The target was D-alanyl-D-alanine dipeptidase from Pseudomonadota.

Target sequence: MLVEITPEAFDVRLDLRYASADNFTGQPVYGRAACYLHADAVPLLQHAIDLAALQGFRLRLFDGFRPSEAQWALWGHTPDAEFLADPRRGSPHSMGAAIDLTLEDARTGEILDMGTGFDDMCEASHHGSTAISTEAQRNRFLLLGIMSTAGWDFYSKEWWHYQLFRPRGRYPVLRDGEACPALMPPGTPRAPDVVTDAAPGSLPSGGI

Starting minibinder sequence: SDDDDEELEKELEELLSKLNEEEKKFVLFQYEYPKKLFGNFKYSPKQKRKLLKSMIEYAEEIIEKKQQ

Here is the predicted structure of the unmutated complex.
Amino acid sequence: MLVEITPEAFDVRLDLRYASADNFTGQPVYGRAACYLHADAVPLLQHAIDLAALQGFRLRLFDGFRPSEAQWALWGHTPDAEFLADPRRGSPHSMGAAIDLTLEDARTGEILDMGTGFDDMCEASHHGSTAISTEAQRNRFLLLGIMSTAGWDFYSKEWWHYQLFRPRGRYPVLRDGEACPALMPPGTPRAPDVVTDAAPGSLPSGGI
Amino acid sequence: SDDDDEELEKELEELLSKLNEEEKKFVLFQYEYPKKLFGNFKYSPKQKRKLLKSMIEYAEEIIEKKQQ
């Protein structure tokens, strides 16, 4: 089941980009600003929170669970498998198994410079890029070290994205309202059933 | 250009004619959602071409899978 991730319960900052117009579509996708994760992710999130705090940082969350309807909306806007998980297979986000985040200074709230912004779909956003400042490279390594030590897997093309181990075949793709209160605006059409027989190794497993 | 879009639309229509209703819904959902979610949403020419190509790909994959 999905667990709501709130600042009160988890000492995180929420900056839910798909609940506002501050995302690559230029428009809100969610009708309600809330973050959920699969219950299996909660211990890993808490561990990452604790590790970040010891270094003087707070996790700042851009997204968590993304109903299948939202993934279809993003795909319909930009139908490009280089940038988005194909909604036919489902995004790890639509399983409650992925989180997009950055770090902020726990005392001042200043967001660490990561060299590119959330959802900047370019090579500079790939892990290991040297096209960004050395400060941004260090900050990405810091986030990677925290999240990986806490048990999260990274996605090579997106410095902000982390997920549970091999989520495909372990967690179902969920539609809006199935495992938590609805995130999509009222009247949103229900997404079609996901085709689950696609070979896991034929496409990249991560991404938005 | 508009001429390229017309060819893609004809190709899609022909492929859709080979699908049952459930398969058509699956292919067309990616087109329907932004329109329903955002109201009066309009695709740019570039977005429309990409979307048409994606729908054609979905339809082709369904047809190919049925032949295996």

All structures and outcomes described here were computed rather than measured, and may not reflect real binding.

The first design made the mutation S54G in helix 3 of the starting binder, which served as the initial reference. S54 had formed a hydrogen bond with target W75. Versus the reference, S54G was predicted to bind worse, and the binder could not be placed reliably on the target. Glycine has no hydroxyl and tends to destabilize helices, so either effect may have contributed.

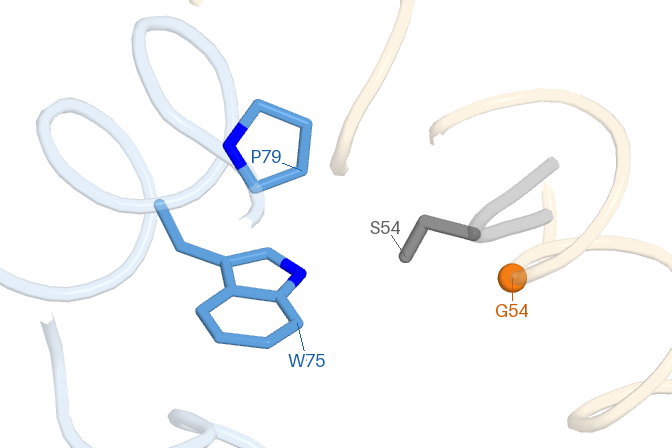
S54G is shown near target W75 and P79, with the old residue in gray, the new one in orange and the target's residues in blue. These views use one predicted model apiece and draw its polar contacts as dashes; the discussion ignores those that don't recur across predictions.

G39P changed a binder loop residue that had no consistent contact with the target. The prediction made this binder more potent than the reference. The proline only grazed target Q27, and elsewhere binder E57 came near the like-charged target D86. Neither contact readily explained the gain; proline may instead have stiffened the loop in a shape suited to binding. This design became the reference.

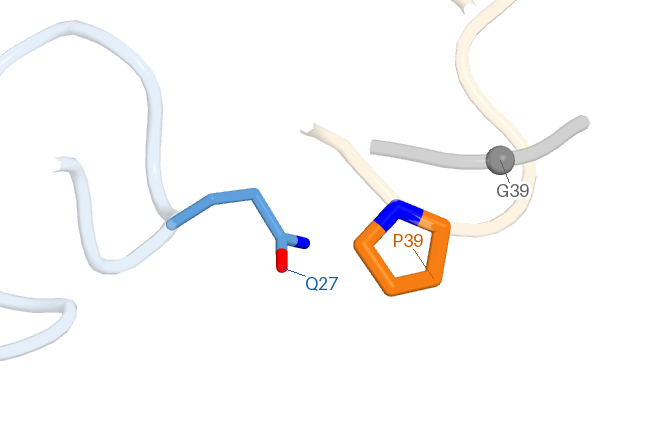
G39P is shown beside target Q27, with the old binder laid onto the new pose.

In binder helix 2, L37F replaced a leucine that lightly brushed target A73, M184 and T188. Against the reference, it lost heavily on predicted binding. No dependable bound arrangement emerged, so the new contacts were unknown, but a rigid aromatic ring may have been too bulky for this site.

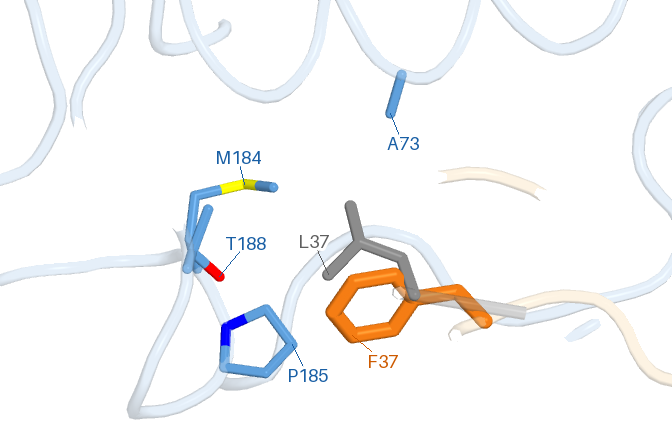
L37F is shown with target A73, M184, P185 and T188.

E61R reversed a charge in binder helix 3, where the glutamate had formed salt bridges with target R88 and R89. In the model, this mutation seemed to hurt binding severely, and the binder's position became uncertain. The likely reason was that an attraction to the target's arginines had been exchanged for repulsion.

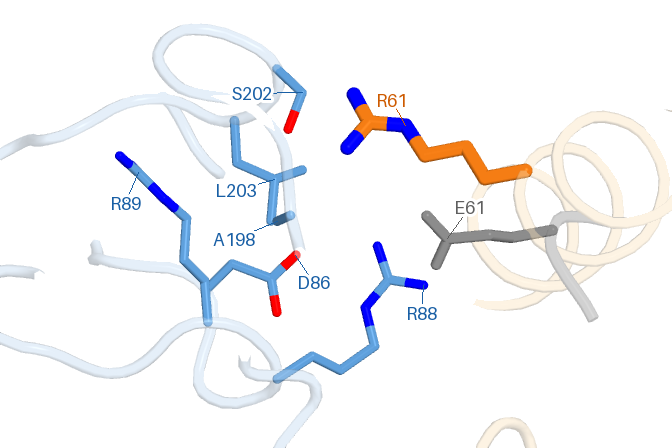
E61R is shown with nearby target residues, including D86, R88 and R89.

E61Q replaced the same partner of target R88 and R89 with a neutral amide of similar size. Placed in the reference, it shifted computed binding very unfavorably, again without a trustworthy placement. Glutamine can still form hydrogen bonds and should not repel arginine, so the two mutations together suggested that the negative charge itself was needed.

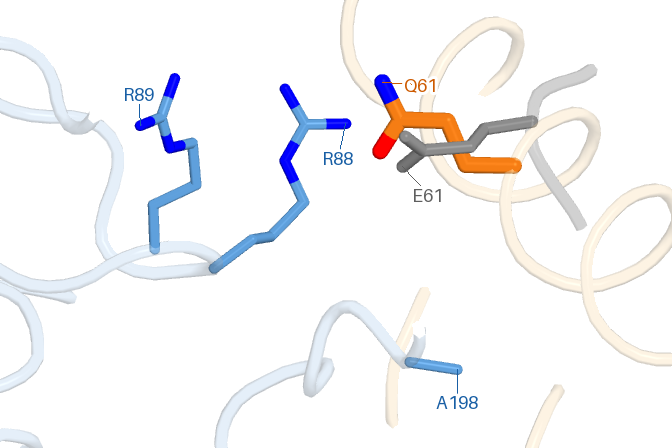
E61Q is shown with target R88, R89 and A198.

L37T put a smaller, polar residue in place of the helix 2 leucine that skimmed target A73, M184 and T188. This design was expected to bind worse than the reference. The threonine packed against target A73 but no longer reached the other two residues. Its shorter reach and weaker preference for helices were both plausible causes, and leucine was kept.

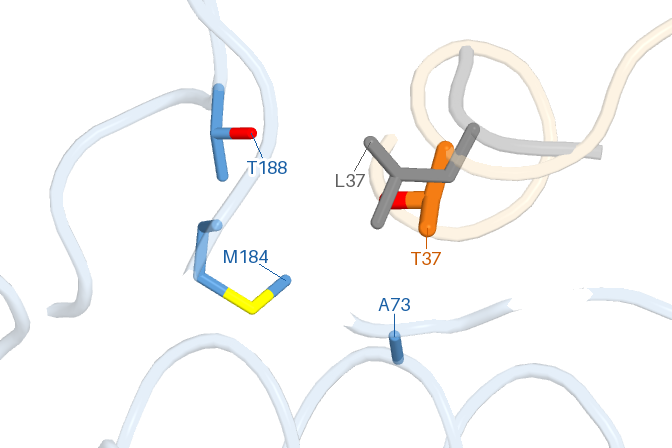
L37T is shown with target A73, M184 and T188.

Y58F removed the hydroxyl from a helix 3 tyrosine that had packed against target W72, D86 and R88 and hydrogen-bonded to target W75 and D86. The modelled binder was less potent than the reference. The phenylalanine ring lay against target W72, W75 and R88, but the hydrogen bonds were gone. A plain phenyl ring apparently offered too little to make up for them.

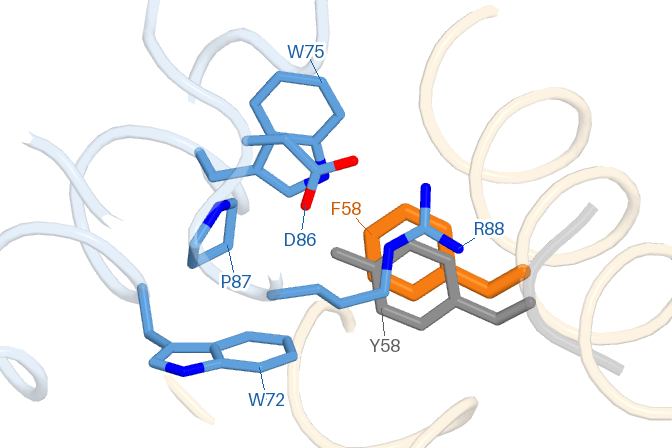
Y58F is shown among target W72, W75, D86, P87 and R88.

L51I exchanged a helix 3 leucine, which rested on target P79, for its isomer. Against the reference, it won on predicted binding by a wide margin. Isoleucine rested on the same proline, so the contacts did not explain the gain. Branching closer to the backbone may have given a snugger fit. L51I was carried forward with G39P in the new reference.

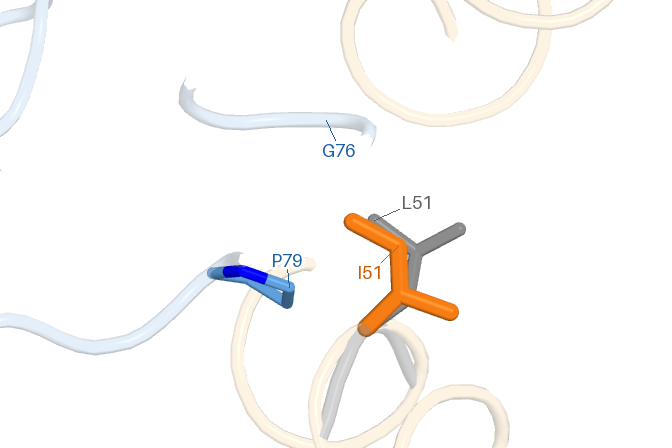
L51I is shown beside target G76 and P79.

I51S then replaced that isoleucine, packed against target P79, with a small polar residue. The mutation seemed to hurt computed binding badly. Serine scarcely reached the proline, binder S54 lost its hydrogen bond to target W75, and binder F26 and F29 lost contact with target W72 and A191, respectively. A new hydrogen bond from binder Q30 to target R88 did not compensate. Hydrophobic bulk at position 51 probably helped seat both helices.

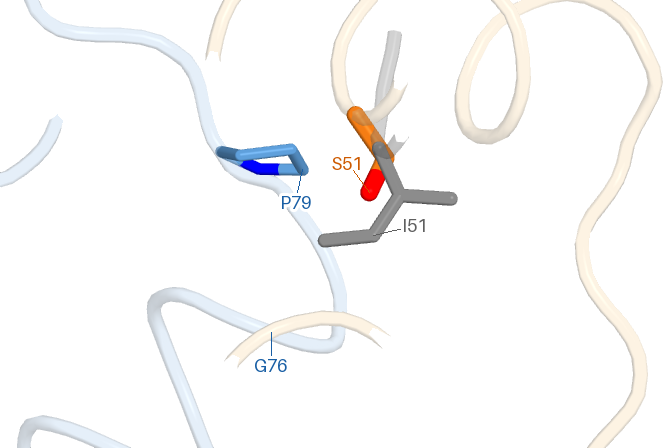
I51S is shown beside target G76 and P79.

In helix 2, Y33L replaced a tyrosine that lay against target E69, W72, A73 and P189. Introduced into the reference, it shifted predicted binding favorably. Leucine kept all these partners except E69, and binder F29 gained contact with target R190. A compact aliphatic side chain may have suited this largely nonpolar patch and let the neighboring ring settle closer. The reference now carried Y33L+G39P+L51I.

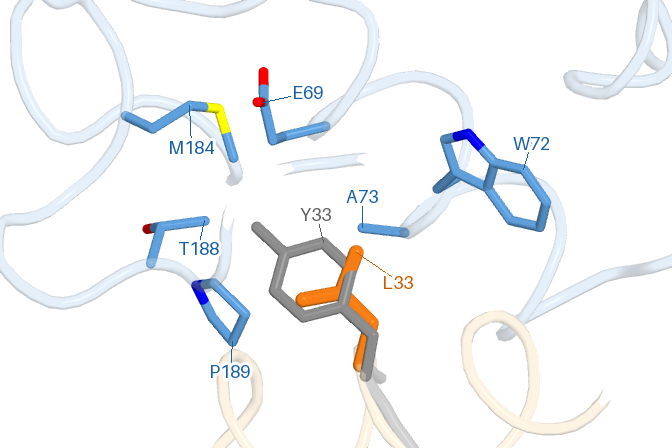
Y33L is shown with nearby target residues, including E69, W72, A73 and P189.

Q47L altered a helix 3 glutamine that hydrogen-bonded to the backbone of target H77. Versus the reference, it was predicted to bind about equally well. Leucine gave up the hydrogen bond and packed against target T78, which suggested a roughly even trade of polar for nonpolar contact. The reference retained glutamine.

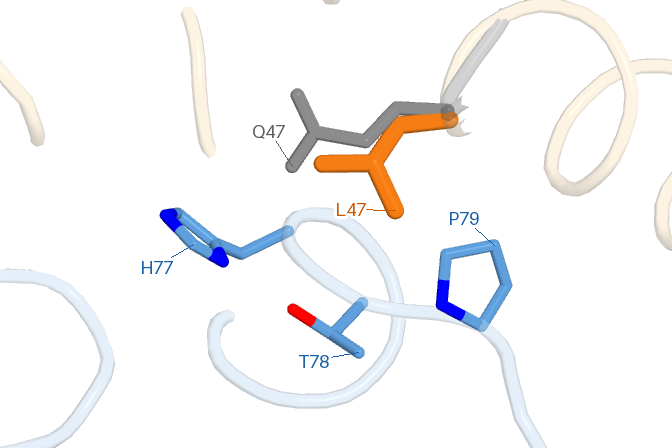
Q47L is shown with target H77, T78 and P79.

Y43T shortened a binder loop residue that had formed a hydrogen bond with the backbone of target G76. By prediction, it left the binder less potent than the reference. Threonine made no lasting contact with the target. Although it also carries a hydroxyl, it was probably too short to span the gap.

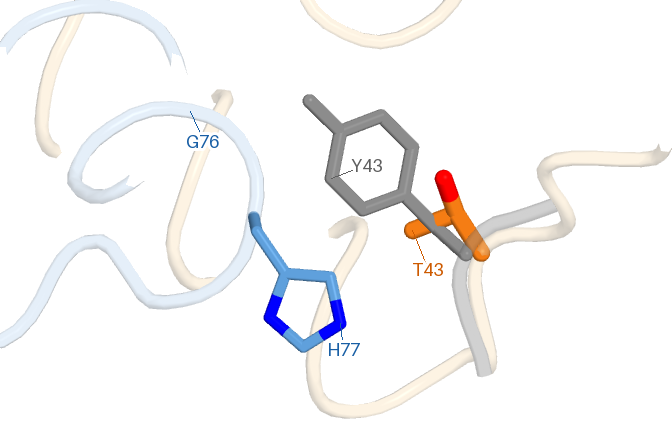
Y43T is shown with target G76 and H77.

Y58W enlarged the helix 3 ring that packed against target W72, D86 and R88 and hydrogen-bonded to target W75 and D86. It roughly tied with the reference on modelled binding. Tryptophan packed against target W72, W75, P87 and R88 without those hydrogen bonds. Binder F29 also lost contact with target R190, and binder E57 lost a salt bridge to target R88. The broader ring may have offset these losses in a way that phenylalanine's could not. Tyrosine was kept.

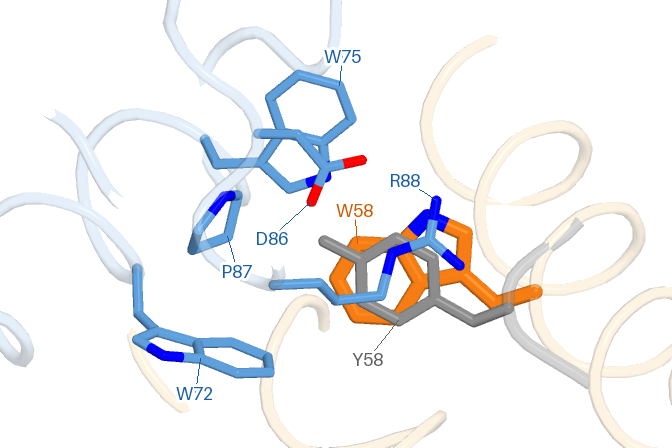
Y58W is shown among target W72, W75, D86, P87 and R88.

F29V removed a ring in binder helix 2 that lay across target W72 and the target loop from P189 to P192. In the prediction, this seemed to hurt binding. The valine touched only W72; binder F26 lost target W72 and R88, and binder L37 lost target T188. New packing of binder P34, P39 and Y58 against target H77, Q27 and P192, respectively, did not repair the loss. The ring had probably steadied the binder by bridging the target's helix and loop.

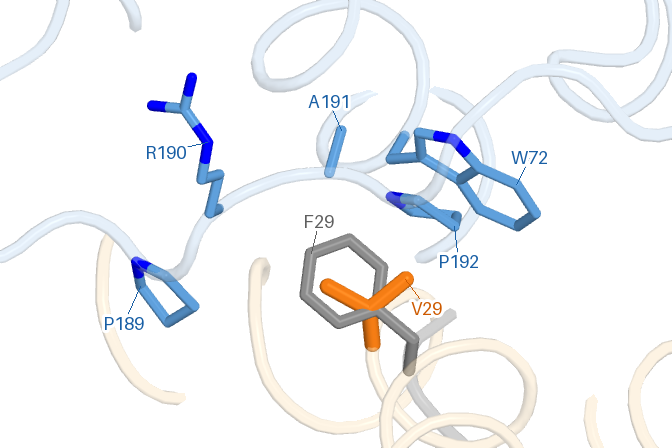
Binder F29V is shown with target W72, P189, R190, A191 and P192.

Y43W placed a larger aromatic residue at the loop position that hydrogen-bonded to the backbone of target G76. In the reference, it left expected binding about where it was. Tryptophan bonded to the same backbone, presumably through its ring NH. Taken with Y43T, this suggested that the position needed a hydrogen bond donor with enough reach. The reference stayed unchanged.

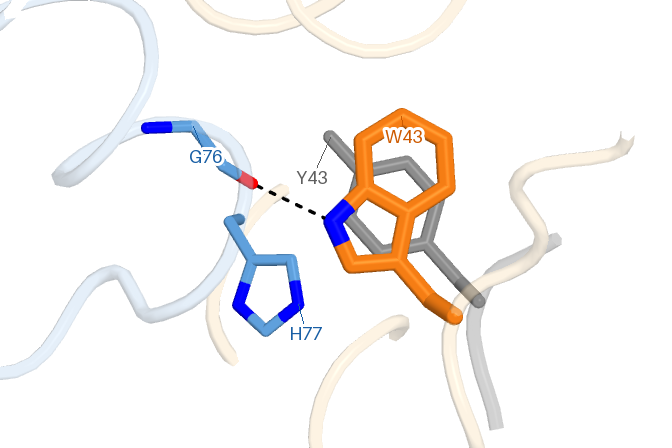
Y43W is shown with target G76 and H77.

F38R introduced a charge in the binder loop, where phenylalanine had nestled among target T25, Q27, V29, A73 and H77. The design was computed to bind worse than the reference. Arginine kept only the contact with Q27. A flexible, charged side chain was probably a poor substitute for a flat ring on this partly hydrophobic surface.

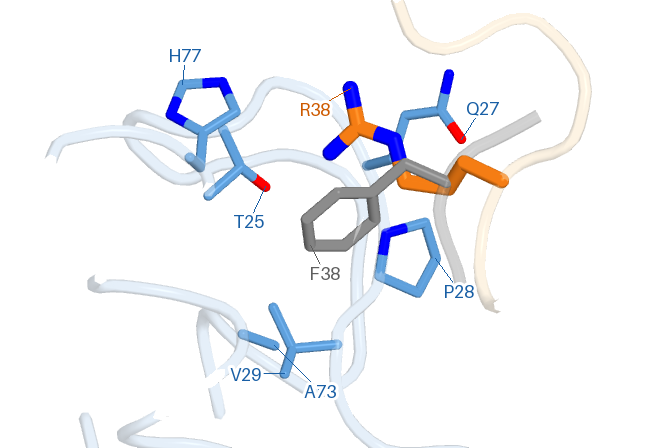
F38R is shown with target T25, Q27, P28, V29, A73 and H77.

P34R replaced a helix 2 proline that sat against target G76. The predicted binder was far less potent than the reference. Arginine still touched G76, and binder L33 gained contact with target E69, so the contacts did not account for the drop. Because glycine allows a close approach, the site may have had little room for a long, charged residue.

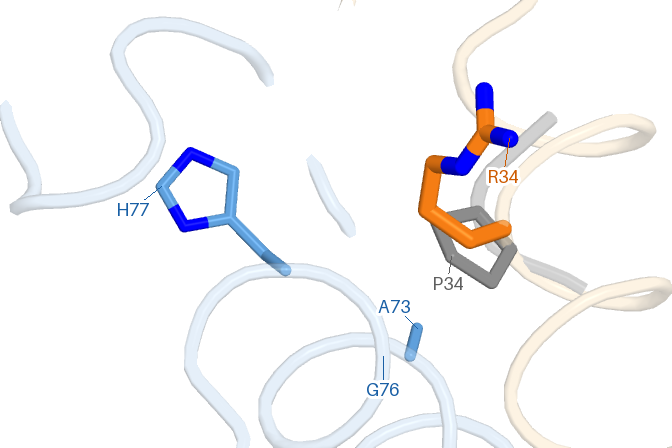
P34R is shown with target A73, G76 and H77.

L37P substituted proline for the helix 2 leucine, which in this reference packed against target T188. Against the reference, it lost by a wide margin on predicted binding, and no reliable bound structure was obtained. Proline lacks a backbone NH and may have distorted the end of the helix, disturbing the loop that carried binder F38.

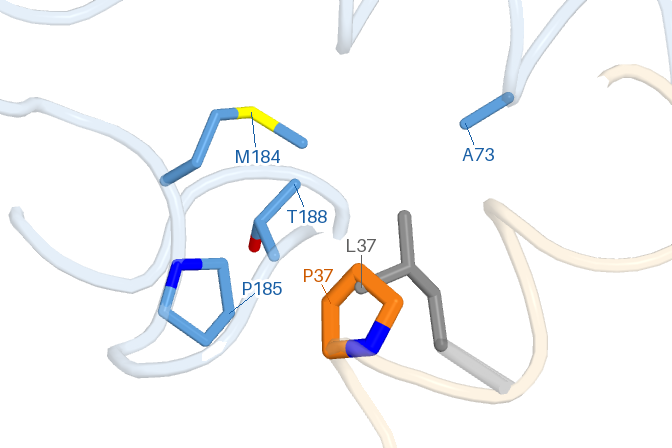
L37P is shown with target A73, M184, P185 and T188.

The best design overall was Y33L+G39P+L51I. It was predicted to bind far better than the starting binder, and its interface was modelled with confidence.

Final minibinder sequence: SDDDDEELEKELEELLSKLNEEEKKFVLFQYELPKKLFPNFKYSPKQKRKILKSMIEYAEEIIEKKQQ

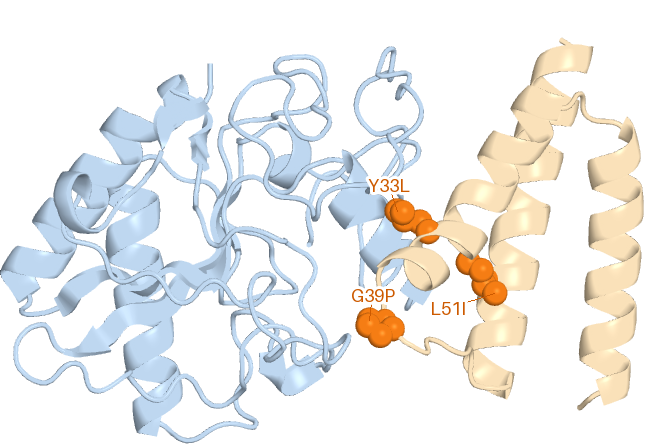
The whole final complex is shown with the target in pale blue, the binder in pale orange and the side chains that differ from the start as orange spheres.

The predictions favored a binder that covered the target's surface from W72 to P79 with well-fitted hydrophobic side chains. In binder helix 3, this meant isoleucine at position 51, against target G76 and P79. In helix 2, it meant an aromatic ring at 29 spanning target W72 and the P189 to P192 loop, leucines at 33 and 37, and a compact proline at 34. The binder loop did best with phenylalanine at 38 and proline at 39.

Around this core, the predictions favored a negative charge at binder position 61 facing target R88, serine at 54 bonding to target W75, and a long hydrogen bond donor at 43 reaching the backbone of target G76. Tyrosine and tryptophan served about equally at binder positions 43 and 58, as did glutamine and leucine at 47. The binder changes to avoid, by the same predictions, were neutralizing or reversing the charge at 61, shrinking 29, 43, 51 or 54, placing arginine at 34 or 38, using phenylalanine at 58, and replacing the leucine at 37 with phenylalanine, threonine or proline.